Engineer: What surface does this minibinder cover on HicB from Mycobacteriaceae?

Target: MNHYTYRVAWSPYLGEYVGTCLELPYVRRQGATAQEAMGAIEEAVDWYIASAESSGETLPTPMADRHYSGTIVVRTSPELHSRLAMEAAEQRVSMNQWVVQKLSGRRPSETFGLSGFD

Starting binder: GERVYRVEAEGETFEAPERSLRLDEEFLGQRVFVIIVNGMEFFVTEEMLRDPEVRAQLRGLVRRHPAAALLIKPDGEVEPSREVLEELLRRLQ

This is the structural model for those sequences.
Amino acid sequence: MNHYTYRVAWSPYLGEYVGTCLELPYVRRQGATAQEAMGAIEEAVDWYIASAESSGETLPTPMADRHYSGTIVVRTSPELHSRLAMEAAEQRVSMNQWVVQKLSGRRPSETFGLSGFD
Amino acid sequence: GERVYRVEAEGETFEAPERSLRLDEEFLGQRVFVIIVNGMEFFVTEEMLRDPEVRAQLRGLVRRHPAAALLIKPDGEVEPSREVLEELLRRLQ
């Protein structure tokens, strides 16, 4: 059993369900039902894995099995870097805390009502 | 009628039928080509080919399967071409 991430979605263009695998994006299959598309993509991925293993070739590590340290290195423009530094200072938080807040998608008003009495 | 799309990779141009470019509109403006391996289809976009890991995987796939070929359409018909597939992958390293 592999730990790859599968998706099945309706395709208006094909008029069918499409099964995909996140780690093997070039492997796609269709089916008239979601269940058929899921079975088809699993079979195609199993074939792909067996093919690679028979030749001793490596496969992508499943994303679900990867270790993530929580450290991200971001390269940005000097202008964005300066803006983030000033914003963090205004909010009285560390640069790291401010960047994490921005990446989470929170806006200043999302955690508190405008009046404060809601 | 089935529509035929012009597919371009690394300065080479070929034509492929719409069924060979399935999910093309889900890729929104990306060229798509199909690699055929023992009747099994693999769908590749230009964006996928920018990923070195994807390129390595595709090179391995082609190496493992001498019958692997890229679908192209000389003279209005789709025809498998291993030579075009190998040239595409060679250009991408």

Analyst: It covers a patch of helix, strand and loop, with aromatic side chains bordered by polar and charged ones. All structures and outcomes here are computed, not measured. Each mutant is compared with the reference, the best design so far.

Engineer: Binder Phe42 lies against target Tyr26, Val27, Trp47 and Tyr48, while binder His65 meets target Trp47 and hydrogen-bonds to Ser51. What do F42V and H65N do?

Analyst: The mutant is predicted to bind far worse. No reliable pose emerges. Shrinking both rings probably leaves the aromatic patch poorly covered, though neither replacement is isolated.

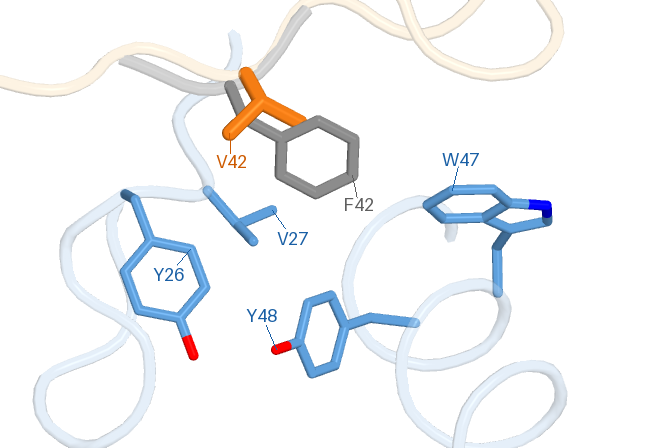
F42V beside target Tyr26, Val27, Trp47 and Tyr48, with the old side chain gray, the new orange and the target blue. Throughout, dashed lines are the polar contacts of just the one model drawn; the text counts only contacts that most of the models share.

Engineer: And E26Q, where binder Glu26 forms a salt bridge with target Arg28?

Analyst: Predicted affinity hardly changes, so the reference stays. Glutamine rests on target Leu14 instead, suggesting the bridge is dispensable.

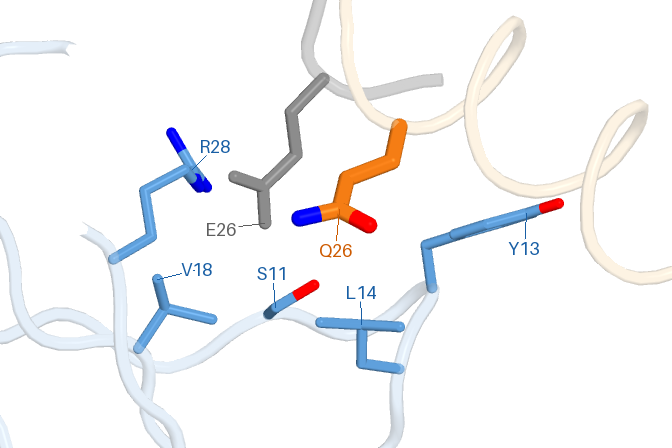
E26Q with target Leu14 and Arg28.

Engineer: Binder Leu58 sits against target Tyr26. What about L58A?

Analyst: It is expected to reduce affinity sharply, and the binder cannot be placed with confidence. Alanine is probably too short to fill the space beside that ring.

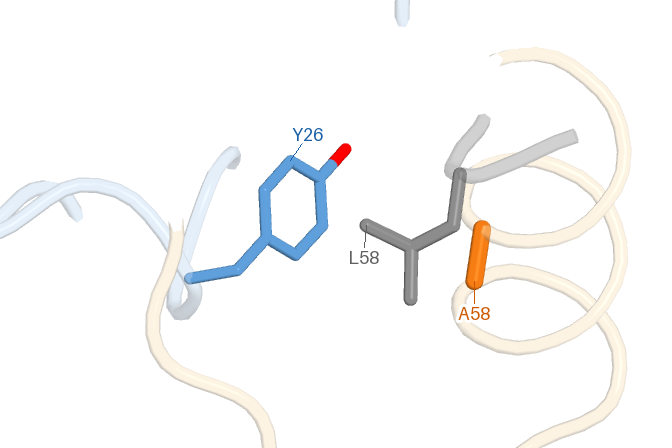
L58A with target Tyr26.

Engineer: How about F27I with M40W? Binder Phe27 grazes target Arg28, and binder Met40, on a strand, contacts target Arg29, Ala44 and Trp47.

Analyst: This mutant is predicted to bind better and becomes the reference. Isoleucine still grazes, while tryptophan keeps methionine's partners and adds target Glu43. Its broad ring may explain the gain, though the replacements aren't separated. Binder Glu26 loses its salt bridge.

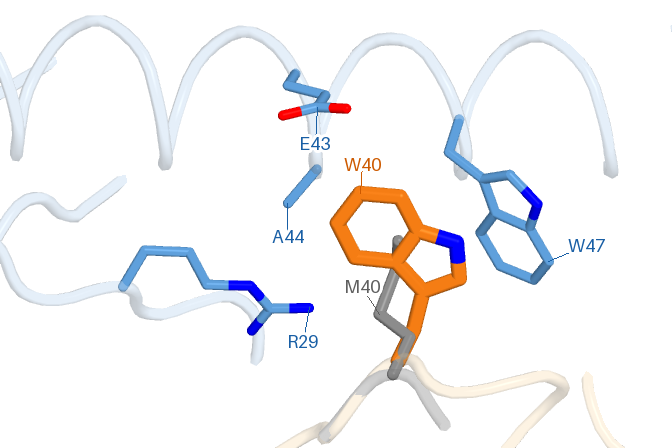
M40W with target Arg29, Glu43, Ala44 and Trp47.

Engineer: On the binder's second helix, Glu53 brushes target Pro60 and Leu58 meets target Tyr26. What of E53W plus L58V?

Analyst: Together they are expected to reduce affinity greatly, leaving no dependable pose. As with alanine, shortening Leu58 may be responsible, but the bulky tryptophan could contribute.

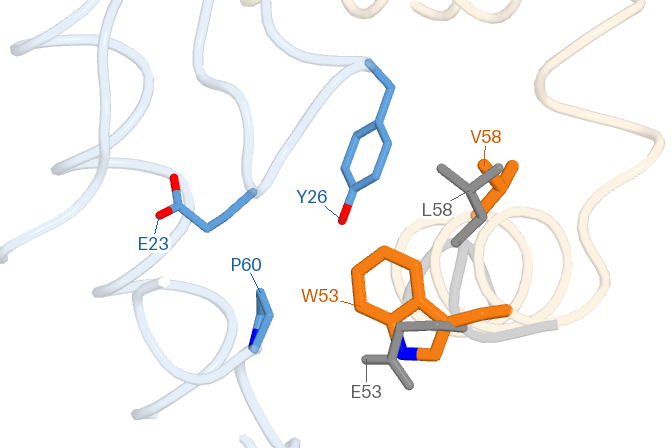
E53W and L58V with target Tyr26 and Pro60.

Engineer: Take V44W and R64H. Binder Val44 skims target Tyr26. Binder Arg64 lies along target Ser51, Ala52, Ser55 and Glu57, hydrogen-bonding to Ser51 and pairing with Glu57's charge.

Analyst: That mutant is predicted to bind much worse, and its placement is uncertain. Histidine lacks arginine's reach and steady charge, and tryptophan may crowd the strand. Either could be the cause.

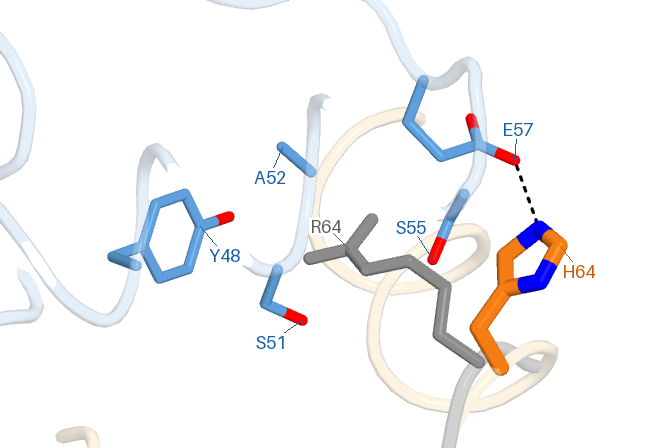
R64H with target Ser51, Ala52, Ser55 and Glu57.

Engineer: What about E53I with Q57Y? Binder Glu53 brushes target Pro60. Binder Gln57 rests on that proline and hydrogen-bonds to target Tyr48 and the Thr58 backbone.

Analyst: The pair is expected to reduce affinity severely. There is no trustworthy pose, but a rigid tyrosine plausibly cannot reproduce glutamine's hydrogen bonds. Isoleucine's share is unknown.

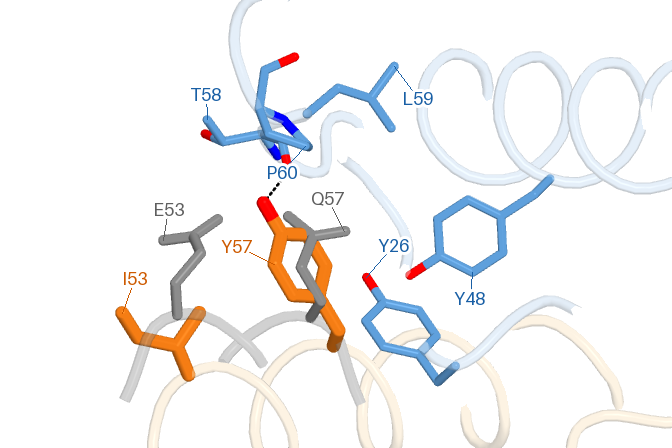
Q57Y and E53I with target Tyr48, Thr58 and Pro60.

Engineer: And Q57N, which keeps that glutamine's amide group?

Analyst: It is predicted to bind worse. Asparagine only skims target Tyr26, Tyr48 and Pro60, apparently too short for the hydrogen bonds. Binder Asn38 gains contact with target Trp47, while binder Arg64 loses its packing against target Ser51.

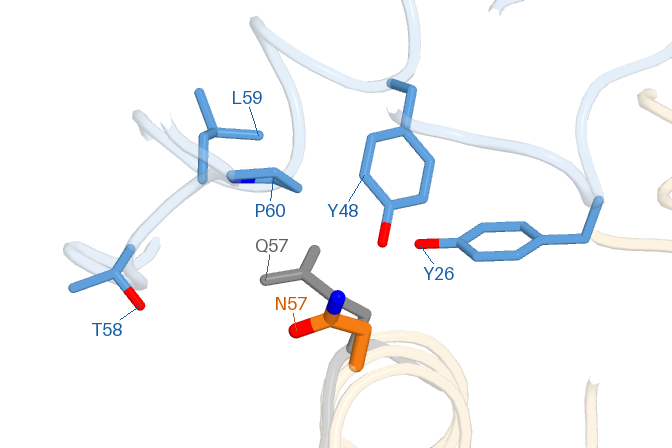
Q57N with target Tyr26, Tyr48, Thr58 and Pro60.

Engineer: Binder Glu41 hydrogen-bonds through its backbone to target Arg29. What does E41D do?

Analyst: Expected affinity is about the same, and the reference stands. The bond persists, presumably because it doesn't involve the side chain.

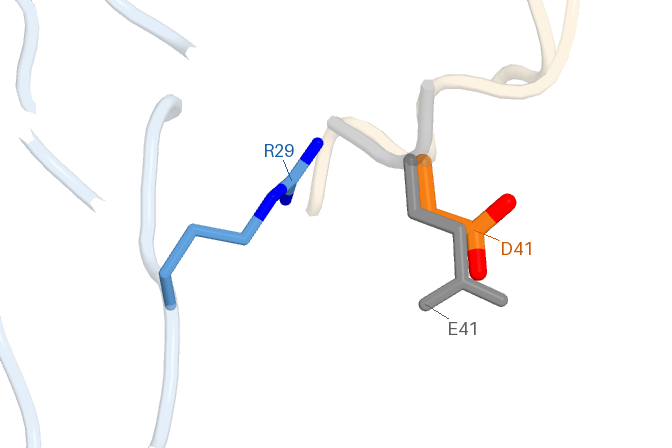
E41D with target Arg29.

Engineer: Consider L28R with V37A. Binder Leu28, in a loop, has no lasting target contact, and binder Val37, on a strand, touches target Trp47.

Analyst: These are expected to enhance affinity, and both are carried forward. The arginine has no stable partner. Alanine scarcely reaches Trp47, but binder Asn38 now settles against it. The smaller residue may make room, though neither replacement can take sole credit.

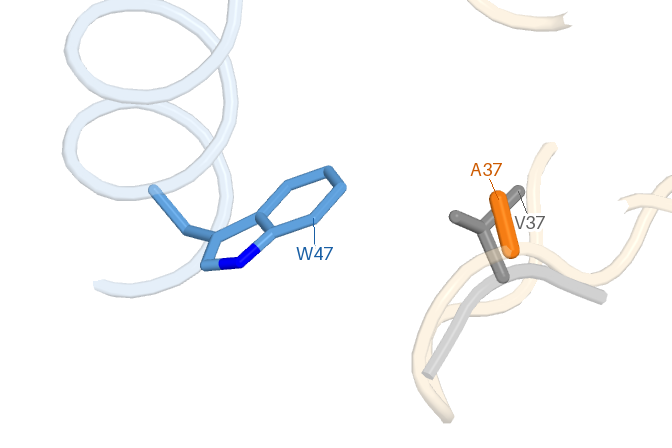
V37A with target Trp47.

Engineer: In this reference, binder Glu41 only grazes target Tyr26 and Arg29. How does E41L fare?

Analyst: It is predicted to bind better and joins the reference. Leucine merely brushes Tyr26, so its own contacts don't explain the gain. Elsewhere, binder Asp24 meets target Val18, and binder Glu25 touches and hydrogen-bonds to target Ser11, so that loop may sit better.

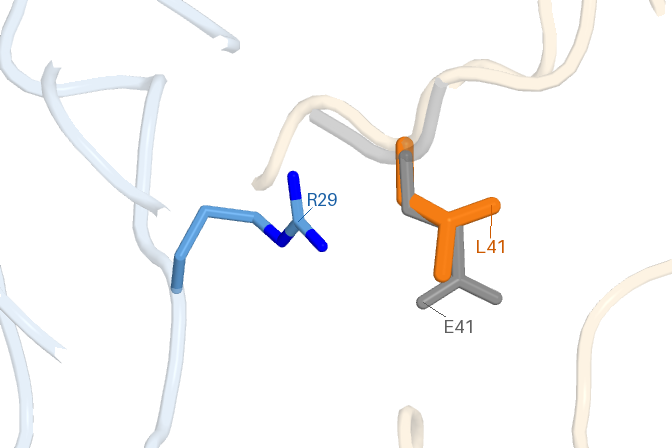
E41L with target Arg29.

Engineer: Binder Arg28 now lies against target Tyr13 and hydrogen-bonds to it, while binder Val54 contacts target Tyr26. What about R28K and V54M?

Analyst: Predicted binding is similar, so neither is kept. Lysine touches Tyr13 without the bond, and methionine meets target Pro25. Binder Gln57 trades bonds to target Tyr48 and Thr58 for one to Tyr26, and binder Arg22 bonds to the target's Leu14 backbone. Gains and losses may cancel.

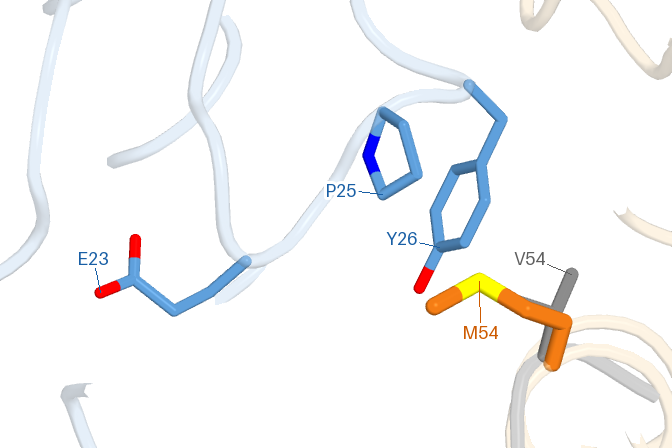
V54M with target Pro25 and Tyr26.

Engineer: Met48, on the binder's first helix, covers target Pro25 and Tyr26. What happens with M48I?

Analyst: It is expected to reduce affinity greatly. Isoleucine holds no steady contact, and the binder loop loses target Val18 and Ser11. A shorter, branched chain probably cannot match methionine's flexible reach.

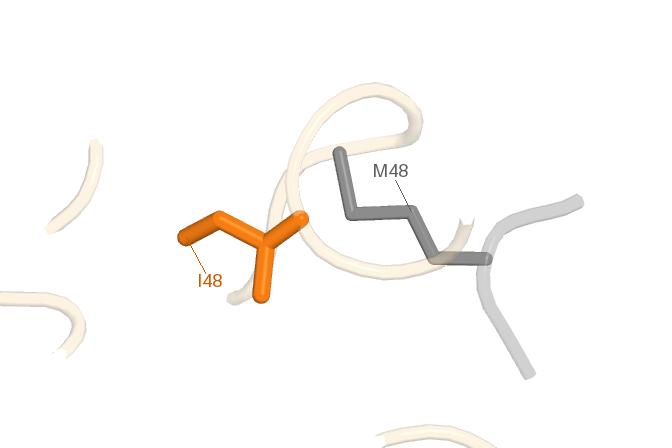
M48I, with the old binder laid onto the new pose and no target residue close enough to draw.

Engineer: And R19P with A37L? Binder Arg19 lightly touches target Gln30, as binder Ala37 does target Trp47.

Analyst: The mutant is predicted to bind far worse, with no convincing pose. Leucine may be too bulky there, or proline may distort its loop.

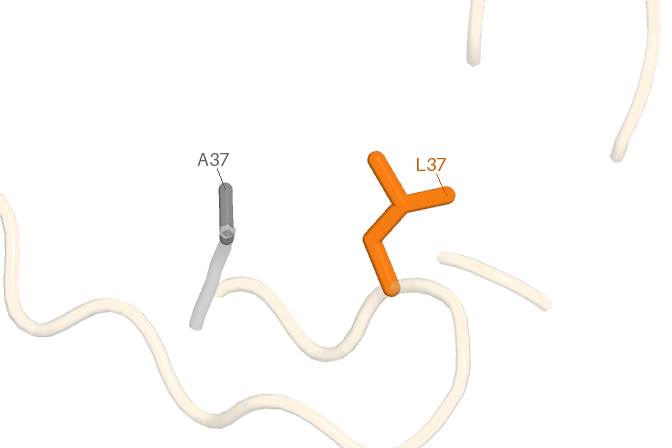
A37L laid onto the earlier design's pose, with no target residue close enough to draw.

Engineer: What of W40N with F43Y? Binder Trp40 spans target Arg29, Glu43, Ala44 and Trp47. Binder Phe43 pairs backbones with target Tyr26 and leans on target Arg28.

Analyst: They are expected to reduce affinity sharply. Tyrosine preserves phenylalanine's contacts, whereas asparagine only hydrogen-bonds to Arg29 and touches Trp47. Loop contacts with target Val18 and Ser11 also go. Losing tryptophan's broad surface seems the likelier cause.

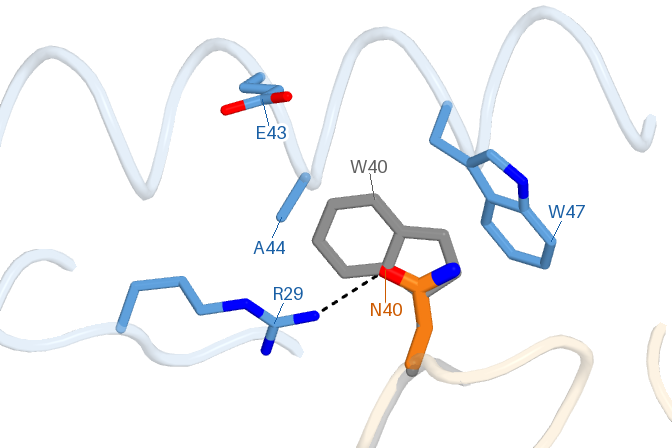
W40N with target Arg29, Glu43, Ala44 and Trp47.

Engineer: Suppose R28K comes with F43I, changing both the arginine bonded to target Tyr13 and that same phenylalanine.

Analyst: Predicted affinity holds level, and the reference remains. Isoleucine keeps the backbone bond but leaves target Arg28, suggesting the ring is optional. Lysine still touches Tyr13, though neither it nor binder Glu25 bonds there. Binder Arg22 may compensate by bonding to target Leu14's backbone and forming a salt bridge with target Glu16.

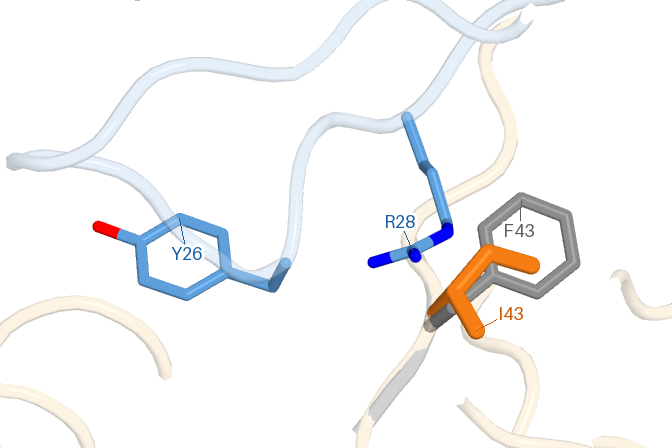
F43I with target Tyr26 and Arg28.

Engineer: Binder Ala37 scarcely reaches target Trp47. What does A37I do alone?

Analyst: That mutant is predicted to bind much worse. Isoleucine does press against Trp47, but the pose shifts and binder Gln57 loses hydrogen bonds to target Tyr48 and Thr58. The extra bulk seems to act as a wedge.

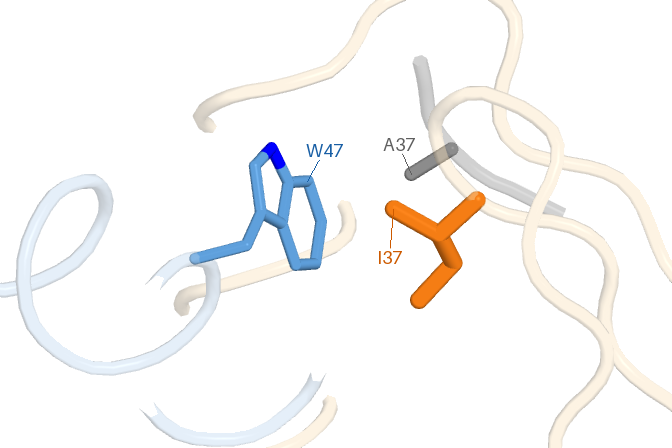
A37I with target Trp47.

Engineer: How about Q57Y with R63D? Binder Gln57 bonds to target Tyr48 and Thr58, and binder Arg63 forms a salt bridge with target Glu57.

Analyst: The combination is expected to reduce affinity severely, and no pose is reliable. Tyrosine may again disrupt the hydrogen bonds, while aspartate would put like charges together. Their effects can't be separated.

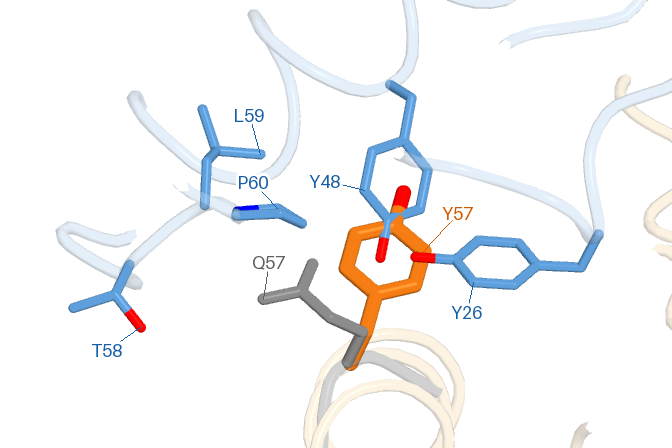
Q57Y laid onto the earlier design's pose, with target Tyr48, Thr58 and Pro60.

Engineer: And R22Q with D24S? Binder Arg22 and Asp24 both contact target Leu14, and Asp24 also meets target Val18 and pairs with target Arg28.

Analyst: Expected affinity is essentially unchanged, so neither is adopted. Glutamine grazes target Leu14 and Gln30, while serine keeps Leu14 and hydrogen-bonds to target Arg28. This loop appears to tolerate polar substitutes.

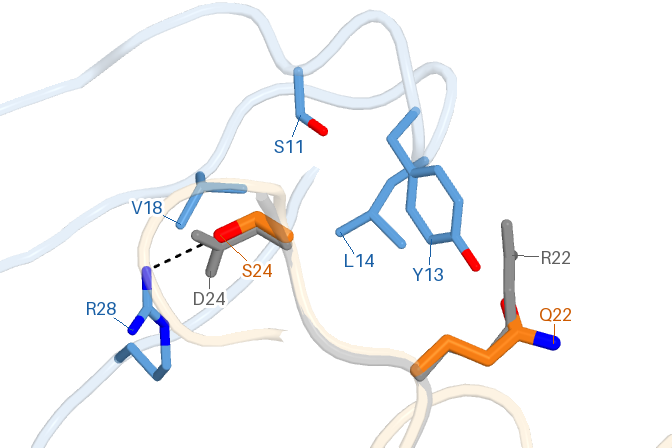
D24S and R22Q with target Leu14, Val18 and Arg28.

Engineer: Which design comes out best overall?

Analyst: The one carrying F27I, L28R, V37A, M40W and E41L. It is predicted to bind far better than the start, with a confidently modelled interface.

Final binder: GERVYRVEAEGETFEAPERSLRLDEEIRGQRVFVIIANGWLFFVTEEMLRDPEVRAQLRGLVRRHPAAALLIKPDGEVEPSREVLEELLRRLQ

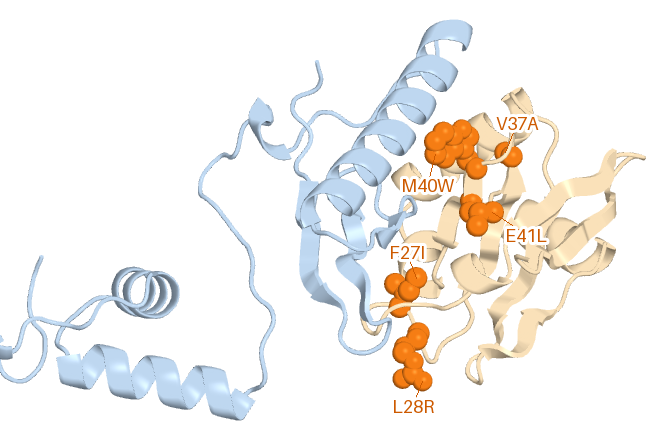
The final complex, with the target pale blue, the binder pale orange and the changed side chains as orange spheres.

Engineer: So what does this target want from a binder?

Analyst: The predictions favor well-fitted hydrophobic cover for target Tyr26, Trp47 and Tyr48. On the binder, that means the reach of Met48 and Leu58 and, judging from paired replacements, large aromatics at 40 and 42. Position 37 does best small, and leucine is preferred over an acid at 41.

Around that core, they favor binder Gln57 for its hydrogen bonds, and probably Arg63 and Arg64 facing target Glu57. Binder position 43 keeps its backbone pairing with different side chains, and loop positions 22, 24, 26 and 28 accept the polar alternatives tried. In the binder, avoid shortening 48, 57 or 58, adding bulk at 37, and probably placing tyrosine at 57 or shrinking the rings at 40 and 42.